User: A helical methionine, followed directly by two acidic residues, marks this site on the UPF0225 protein E2I14_16750. The binder is an antibody Fv, with heavy (HC) and light (LC) chains each numbered sequentially.

Target: MAKSNQALDCPCGTGKKFEQCCGVYLSGQELAPNALALMRSRYTAYVMEDQAYLQKTWHASTRPAVQLDQQESCKWLGLTIVAQQQDAQHGTVEFIAKYKVNGRAQRLHEKSNFVLEDGAWLYVDGVFPDQ

Starting Fv: VH: DVQLQESGPSLVKPSQTLSLTCSVTGDSITSRSWSWIRKFPGNRLEYMGFVSQGGGTAYNPSLKSRISITRDTSKNQYYLDLNSVTTEDTATYYCANKRATYWGQGTLVTVSA VL: DIVLTQSPATLSVTPGNSVSLSCRASQSVDLFFHWYQQKSHESPRLLIKYFYIKMSGIPSRFSGSGSGTDFTLSINSVETEDFGMYFCQQSEDDIKTFGGGTKLEIK

Computed backbone of the complex, before any changes:
């Protein structure tokens, strides 16, 4: 985020432009091809408050019934990928997302689980190593 | 589907408080942030402010301390109060979600003696 | 405050011709830029979010592009139902701001 502080850079921090990165998935042009791409696109969806994309990419078994962008005054500050693993049908992505709530910096550290079902990668759930 | 409906007076006298209600159906008032937006004669739009899903508020500085946005979760409604109105507050008032992807149909409020 | 300047204020066009509407931000709004349409006697409708992503149901003749400060809405082969007001909006701030609008009218 700090190094790629140019207009229209993708919020997910790859250094690519949004149109050629997460925008491809959020616009519906393509499905995310792997767990890491899905995780980055969901982070970007949180930044852009795209609830439809978040709902669509959430596995039905764990999907909340209520919208998830519940945080007040939240500003996302950046995403760091810590680790990732993937096989043909399952993936994990460990990341740190920084954000600000009511002027105070916060960190979300999550190890997220993803599955491939019917040609689409879906977020299932996660664990929080810092908690 | 989320639907928004404004209600309130169509005529308010100068110096009075303009009070409007937005009734929300198809979603719980506490699941989103909700805003008021107005359109002046001459087609200028002004984002007035919002109440967040957690109950906090933020207001357009141009309205200073004249504006209040509140909600009643038991009625699934949120409200606009605009104090000390003048004829320059004549506008069509819309309720909308914070991101302005859902809009009510709008209600014209005229401020006139 | 971020000021959005739309030009032209009025655009007269014969159906079938193509047009471009401009919006310039006084400072970068990055990708947090949107286009709205408002036809007579209707509420505003979001057309394009994040400068280029069309909302569901928006005809293919509409497209958007931008540079973070300069944004364009293009309508290829204008149809009679396209006439009305077009507003740009920034969402970089919690309190959104709109441009002054461009009126698209029949020539």
């Amino acid at each position: 985020m700090a190094k790629s502080n140019q207009a229209l850079d993708c919020p997910c921090g790859t250094g690519k432009k949004f149109e050629q990165c997460c925008g491809v998935y959020l616009s519906g042009q393509e499905l995310a091809p792997n767990a890491l791409a899905l995780m980055r696109s969901r982070y970007t969806a949180y930044v852009m408050e795209d609830q439809a994309y978040l709902q669509k990419t959430w596995h039905a078994s764990t999907r909340p019934a209520v919208q998830l962008d519940q945080q007040e005054s939240c500003k996302w500050l950046g995403l760091t990928i810590v680790a990732q693993q993937q096989d043909a049908q399952h993936g994990t992505v460990e990341f740190i997302a920084k954000y600000k709530v009511n002027g105070r910096a916060q960190r979300l550290h999550e190890k997220s689980n993803f599955v491939l079902e019917d040609g689409a990668w879906l977020y299932v759930d996660g664990v929080f190593p810092d908690q | 589907d989320v639907q928004l409906q404004e209600s309130g007076p169509s005529l308010v006298k100068p110096s009075q408080t303009l009070s409007l209600t937005c009734s929300v159906t198809g979603d719980s008032i506490t699941s989103r942030s909700w805003s008021w937006i107005r359109k002046f004669p001459g087609n200028r739009l002004e984002y007035m402010g919002f109440v967040s899903q957690g109950g906090g508020t933020a207001y357009n500085p141009s309205l200073k301390s004249r504006i209040s946005i509140t909600r009643d979760t038991s009625k699934n409604q949120y409200y606009l109060d605009l104090n000390s109105v003048t004829t320059e507050d004549t506008a069509t008032y819309y309720c909308a979600n914070k991101r302005a992807t859902y809009w009510g149909q709008g209600t014209l409020v005229t401020v006139s003696a | 405050d971020i000021v959005l300047t739309q030009s032209p204020a009025t655009l007269s066009v014969t159906p079938g011709n193509s047009v471009s509407l401009s919006c310039r931000a006084s400072q970068s709004v990055d990708l947090f830029f949107h286009w709205y349409q408002q036809k007579s006697h209707e509420s505003p409708r979001l057309l394009i979010k994040y400068f280029y992503i069309k909302m569901s149901g928006i005809p293919s003749r509409f497209s958007g592009s931008g540079s973070g400060t300069d944004f364009t809405l293009s309508i290829n082969s204008v149809e009679t139902e396209d006439f009305g007001m077009y507003f740009c909006q920034q969402s970089e701030d919690d309190i959104k701001t709109f441009g002054g609008g461009t009126k698209l009218e029949i020539k």

Advisor: The structures here are models, so every effect on binding is a prediction. Each candidate is compared with the template, the best design so far.

User: HC Thr30 and Gly54 have no steady target contacts. What's the predicted outcome of T30S with G54S?

Advisor: No meaningful shift, so the template stays. Ser54 rests against the target's Gln71 and hydrogen-bonds to its backbone, Ser30 remains unengaged, and HC Lys98 gains a salt bridge to Glu49. The added contacts bring no evident benefit.

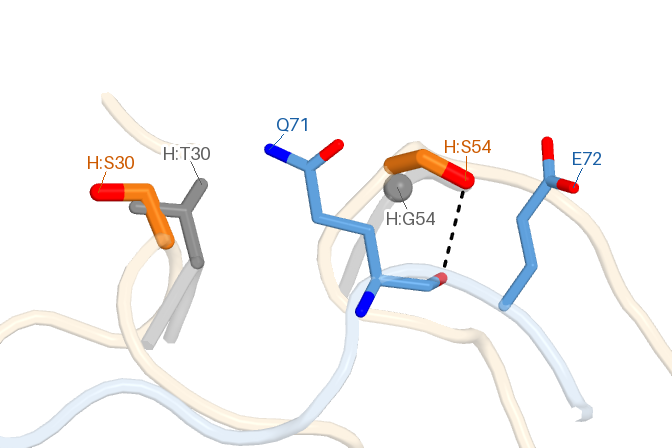
HC G54S and T30S near Gln71 and Glu72, with old side chains gray, new ones orange and target residues blue. Here and below, any dashes link polar atoms that lie close in one sampled model; the discussion ignores those that don't recur across predictions.

User: HC Gln53 and Arg99 hydrogen-bond to the backbones of target Gln70 and Glu49, respectively. Is Q53S with R99F expected to keep, gain or lose binding?

Advisor: Likely to keep it, and neither is adopted. Ser53 bonds to the Asp69 and Gln70 backbones, while Phe99 lies against Glu49 without arginine's hydrogen bond. Gains and losses may cancel.

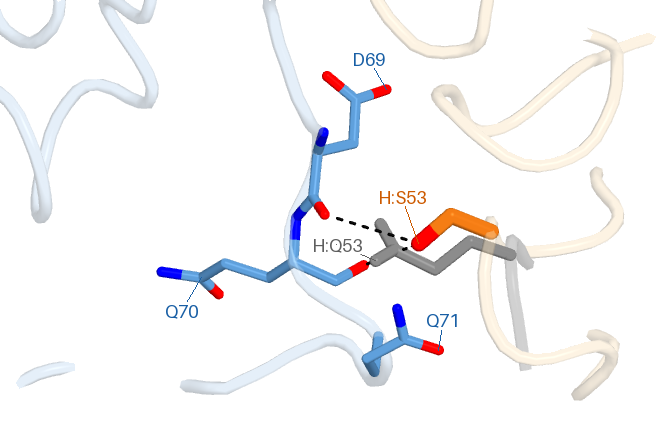
HC Q53S beside target Asp69, Gln70 and Gln71.

User: Framework residue LC Lys49 forms a salt bridge with target Asp50. Would K49R change binding?

Advisor: Yes, it is predicted to be far stronger, and this becomes the template. Arg49 keeps the bridge and adds a hydrogen bond to the Leu26 backbone, probably because its broad guanidinium group can serve both partners. Elsewhere, HC Arg99 gains a salt bridge to Glu49 and LC Asp94 bonds to Ser73, though LC Leu31 loses touch with Met48.

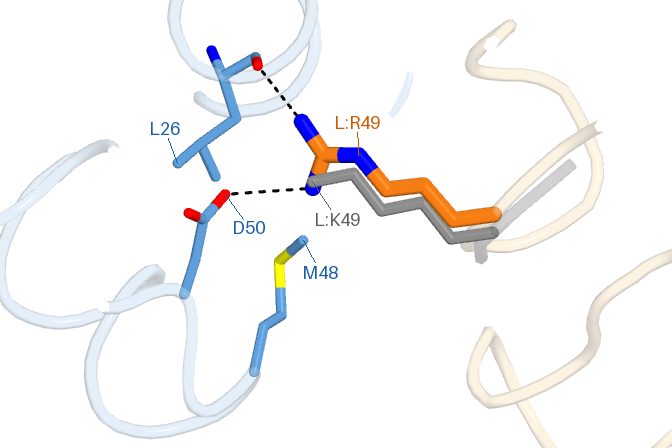
LC K49R with target Leu26, Met48 and Asp50.

User: LC Tyr52 lies against target Phe18 and Glu19 and hydrogen-bonds to the Gly23 backbone. Say whether Y52F hurts or helps.

Advisor: Neither, as modelled, so tyrosine stays. Phe52 touches all three residues without the hydrogen bond, suggesting the hydroxyl is dispensable.

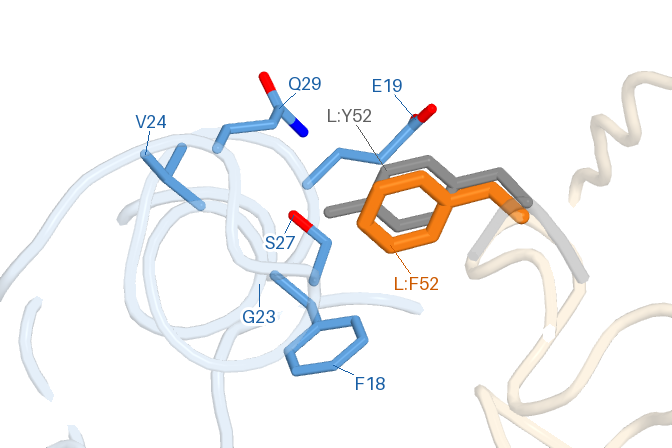
LC Y52F near target Phe18, Glu19 and Gly23.

User: HC Gln53 now touches target Leu68, Asp69 and Gln71, and LC Phe51 touches Leu8 and Glu19. Do HC Q53Y and LC F51R leave binding better or worse?

Advisor: Far worse in the prediction, and both are dropped. The complex cannot be placed reliably. Tyrosine may crowd the loop, or arginine may suit Leu8 poorly, but the two effects cannot be separated.

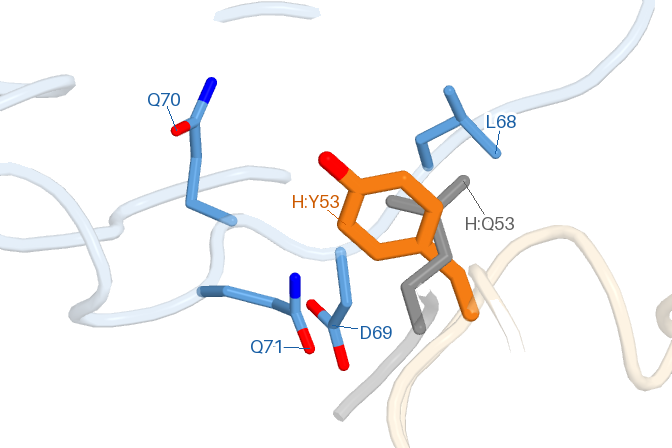
HC Q53Y beside target Leu68, Asp69, Gln70 and Gln71.

User: LC Arg49 links the target's Asp50 and Leu26. What's the outcome of R49S?

Advisor: A large predicted reduction, so arginine stays. Ser49 holds no lasting contact, and the binder shifts, with HC Ser31 and Ser33 losing their bonds to Asp69 while HC Arg32 gains one. Serine presumably lacks the reach and charge that lysine and arginine offer Asp50.

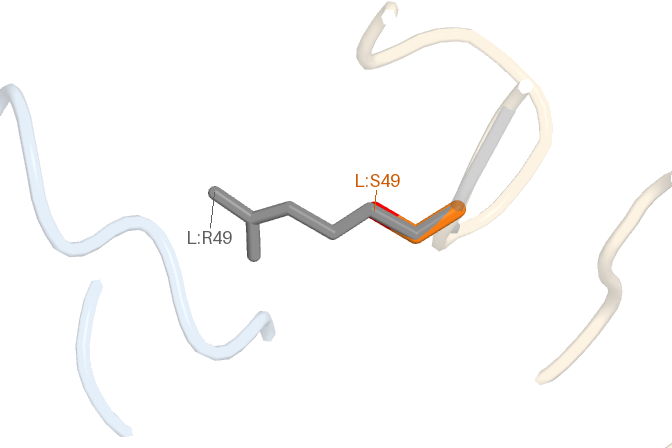
LC R49S, with the old binder laid onto the new pose and no target residue near enough to draw.

User: Back at LC Tyr52, against target Phe18, Glu19 and Gly23, is Y52W expected to keep, gain or lose binding?

Advisor: Likely to lose binding, so it is set aside. Trp52 touches those residues plus Gln29 but lacks the Gly23 hydrogen bond. Since phenylalanine manages without that bond, bulk is the likelier problem.

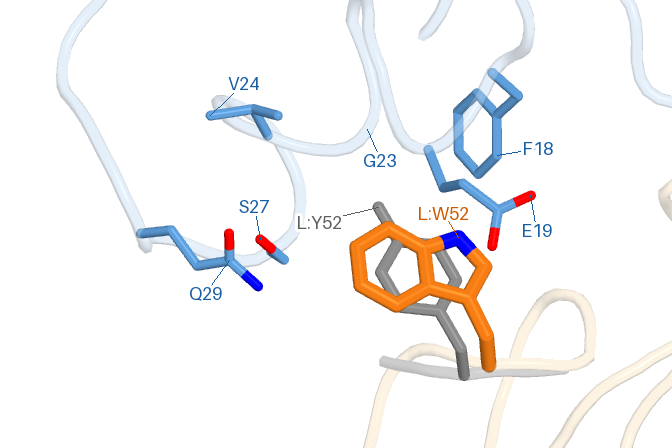
LC Y52W near target Phe18, Glu19, Gly23 and Gln29.

User: HC Ser31 shares a backbone-to-backbone hydrogen bond with target Asp69, and HC Gln53 touches Leu68, Asp69 and Gln71. Would S31T with Q53T change binding?

Advisor: Yes, stronger binding is predicted, and both join the template. Thr31 keeps its bond and adds contact with Val66 and Leu68, plausibly through its extra methyl group. Thr53 sits against Asp69 and bonds to its backbone. Either mutation could account for the gain.

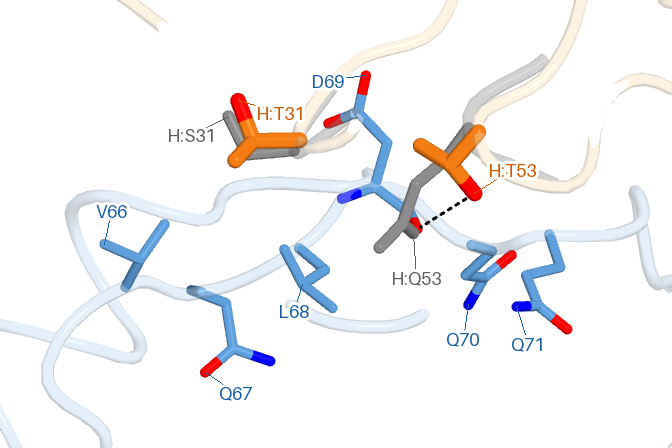
HC S31T and Q53T along target Val66 through Gln71.

User: LC Tyr50 lies against target Met48 and hydrogen-bonds to its backbone. Does Y50R hurt or help?

Advisor: It is predicted to hurt badly and is rejected. No dependable binding arrangement emerges. A flexible, charged side chain probably replaces the ring poorly against a nonpolar methionine.

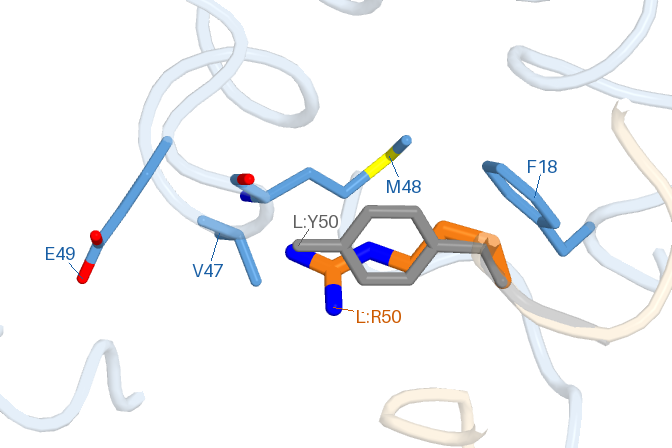
LC Y50R laid onto the earlier pose, near target Phe18, Val47, Met48 and Glu49.

User: HC Ser52 hydrogen-bonds to the target's Gln71 backbone, and LC Leu31 touches Pro11 and Phe18. Do HC S52F and LC L31I leave binding better or worse?

Advisor: Better, by prediction, and this is the new template. Phe52 trades the bond for contact along Gln71, Glu72 and Ser73, while Ile31 adds Leu8 to leucine's partners. Fuller surface coverage may explain the gain, though neither mutation is tested alone.

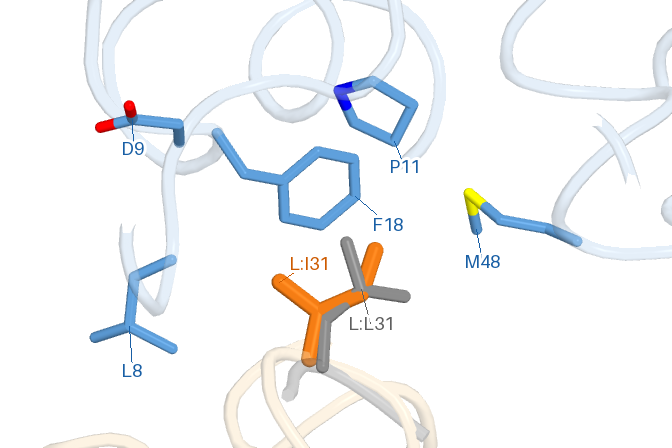
LC L31I near target Leu8, Pro11 and Phe18.

User: Given LC Tyr50's packing and hydrogen bond with target Met48, what's the outcome of Y50V?

Advisor: A large predicted reduction, with no trustworthy pose, so tyrosine stays. Nonpolar character alone seems insufficient, as valine has neither the ring's reach nor its hydroxyl.

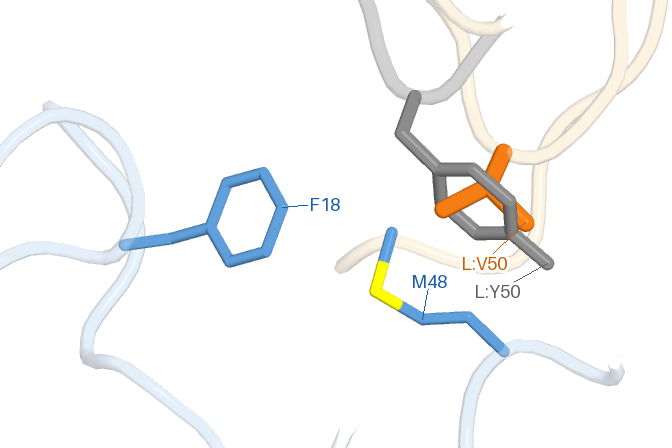
LC Y50V near target Phe18 and Met48.

User: HC Arg99 forms salt bridges with target Glu49 and Asp69, also resting on Glu49 and bonding to its backbone. Is R99K expected to keep, gain or lose binding?

Advisor: Likely to keep it, leaving the template unchanged. Lys99 retains the packing and backbone bond, loses both bridges and hydrogen-bonds to Gln51. Those bridges appear replaceable.

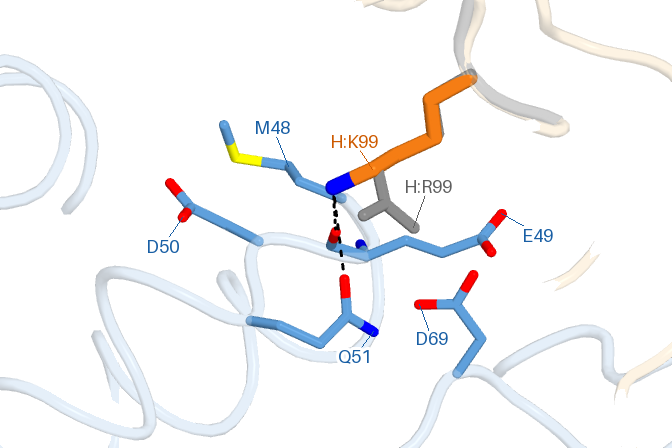
HC R99K among target Glu49, Gln51 and Asp69.

User: HC Lys98 forms a salt bridge with target Glu49, and LC Tyr50 holds Met48. Would HC K98H with LC Y50K change binding?

Advisor: Yes, it is predicted to be far weaker, and neither is kept. The binder's placement becomes uncertain. Losing Tyr50 could suffice, judging by its other replacements, so histidine's effect is unknown.

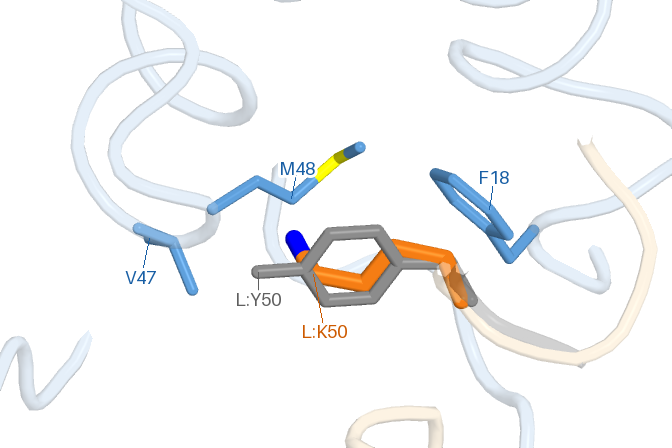
LC Y50K laid onto the earlier pose, near target Phe18, Val47 and Met48.

User: HC Thr53 touches target Asp69 and hydrogen-bonds to its backbone. Does T53N hurt or help?

Advisor: Neither, in the model, so threonine stays. Asn53 keeps both interactions and also touches Gln71. Either compact polar side chain seems to serve.

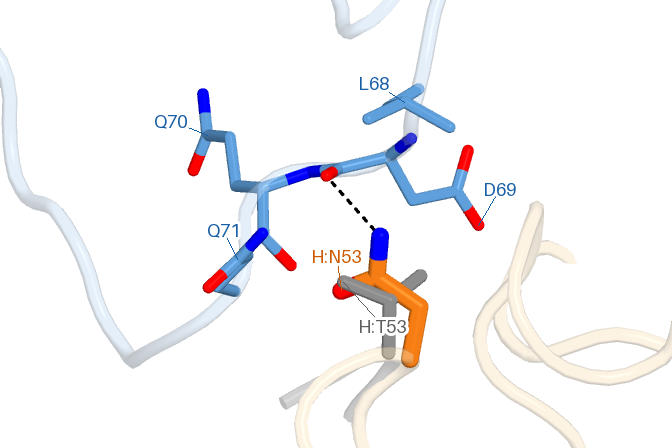
HC T53N beside target Asp69 and Gln71.

User: Which design is best overall?

Advisor: The template carrying HC S31T, S52F and Q53T with LC L31I and K49R. Its interface is modelled with confidence, and it is predicted to bind far better than the start.

Final Fv: VH: DVQLQESGPSLVKPSQTLSLTCSVTGDSITTRSWSWIRKFPGNRLEYMGFVFTGGGTAYNPSLKSRISITRDTSKNQYYLDLNSVTTEDTATYYCANKRATYWGQGTLVTVSA VL: DIVLTQSPATLSVTPGNSVSLSCRASQSVDIFFHWYQQKSHESPRLLIRYFYIKMSGIPSRFSGSGSGTDFTLSINSVETEDFGMYFCQQSEDDIKTFGGGTKLEIK

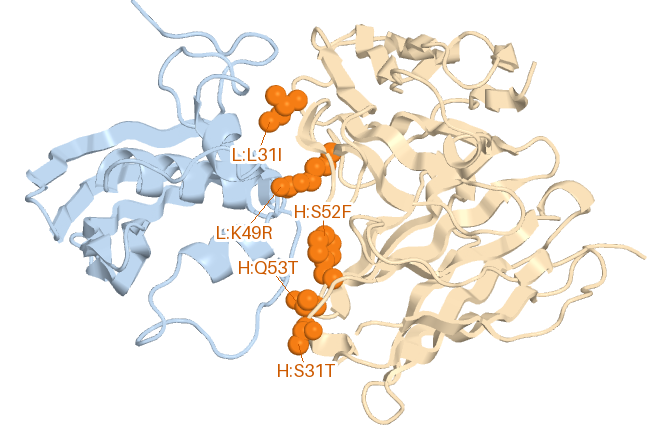
The final complex, with the target pale blue, the binder pale orange and side chains changed from the start as orange spheres.

User: What does this target want from a binder?

Advisor: The predictions favor arginine at LC 49, spanning the target's Asp50 and Leu26, and tyrosine at LC 50 against Met48. LC 52 suits tyrosine or phenylalanine beside Phe18, with LC Ile31 and Phe51 covering Leu8 nearby.

Along the target's loop from Val66 to Ser73, they favor HC Thr31, Phe52 and threonine or asparagine at 53, though the adopted mutations there come only in pairs. HC Lys98 and either arginine or lysine at 99 face Glu49.

They argue against serine at LC 49, replacing LC Tyr50, tryptophan at LC 52, and combining HC Q53Y with LC F51R.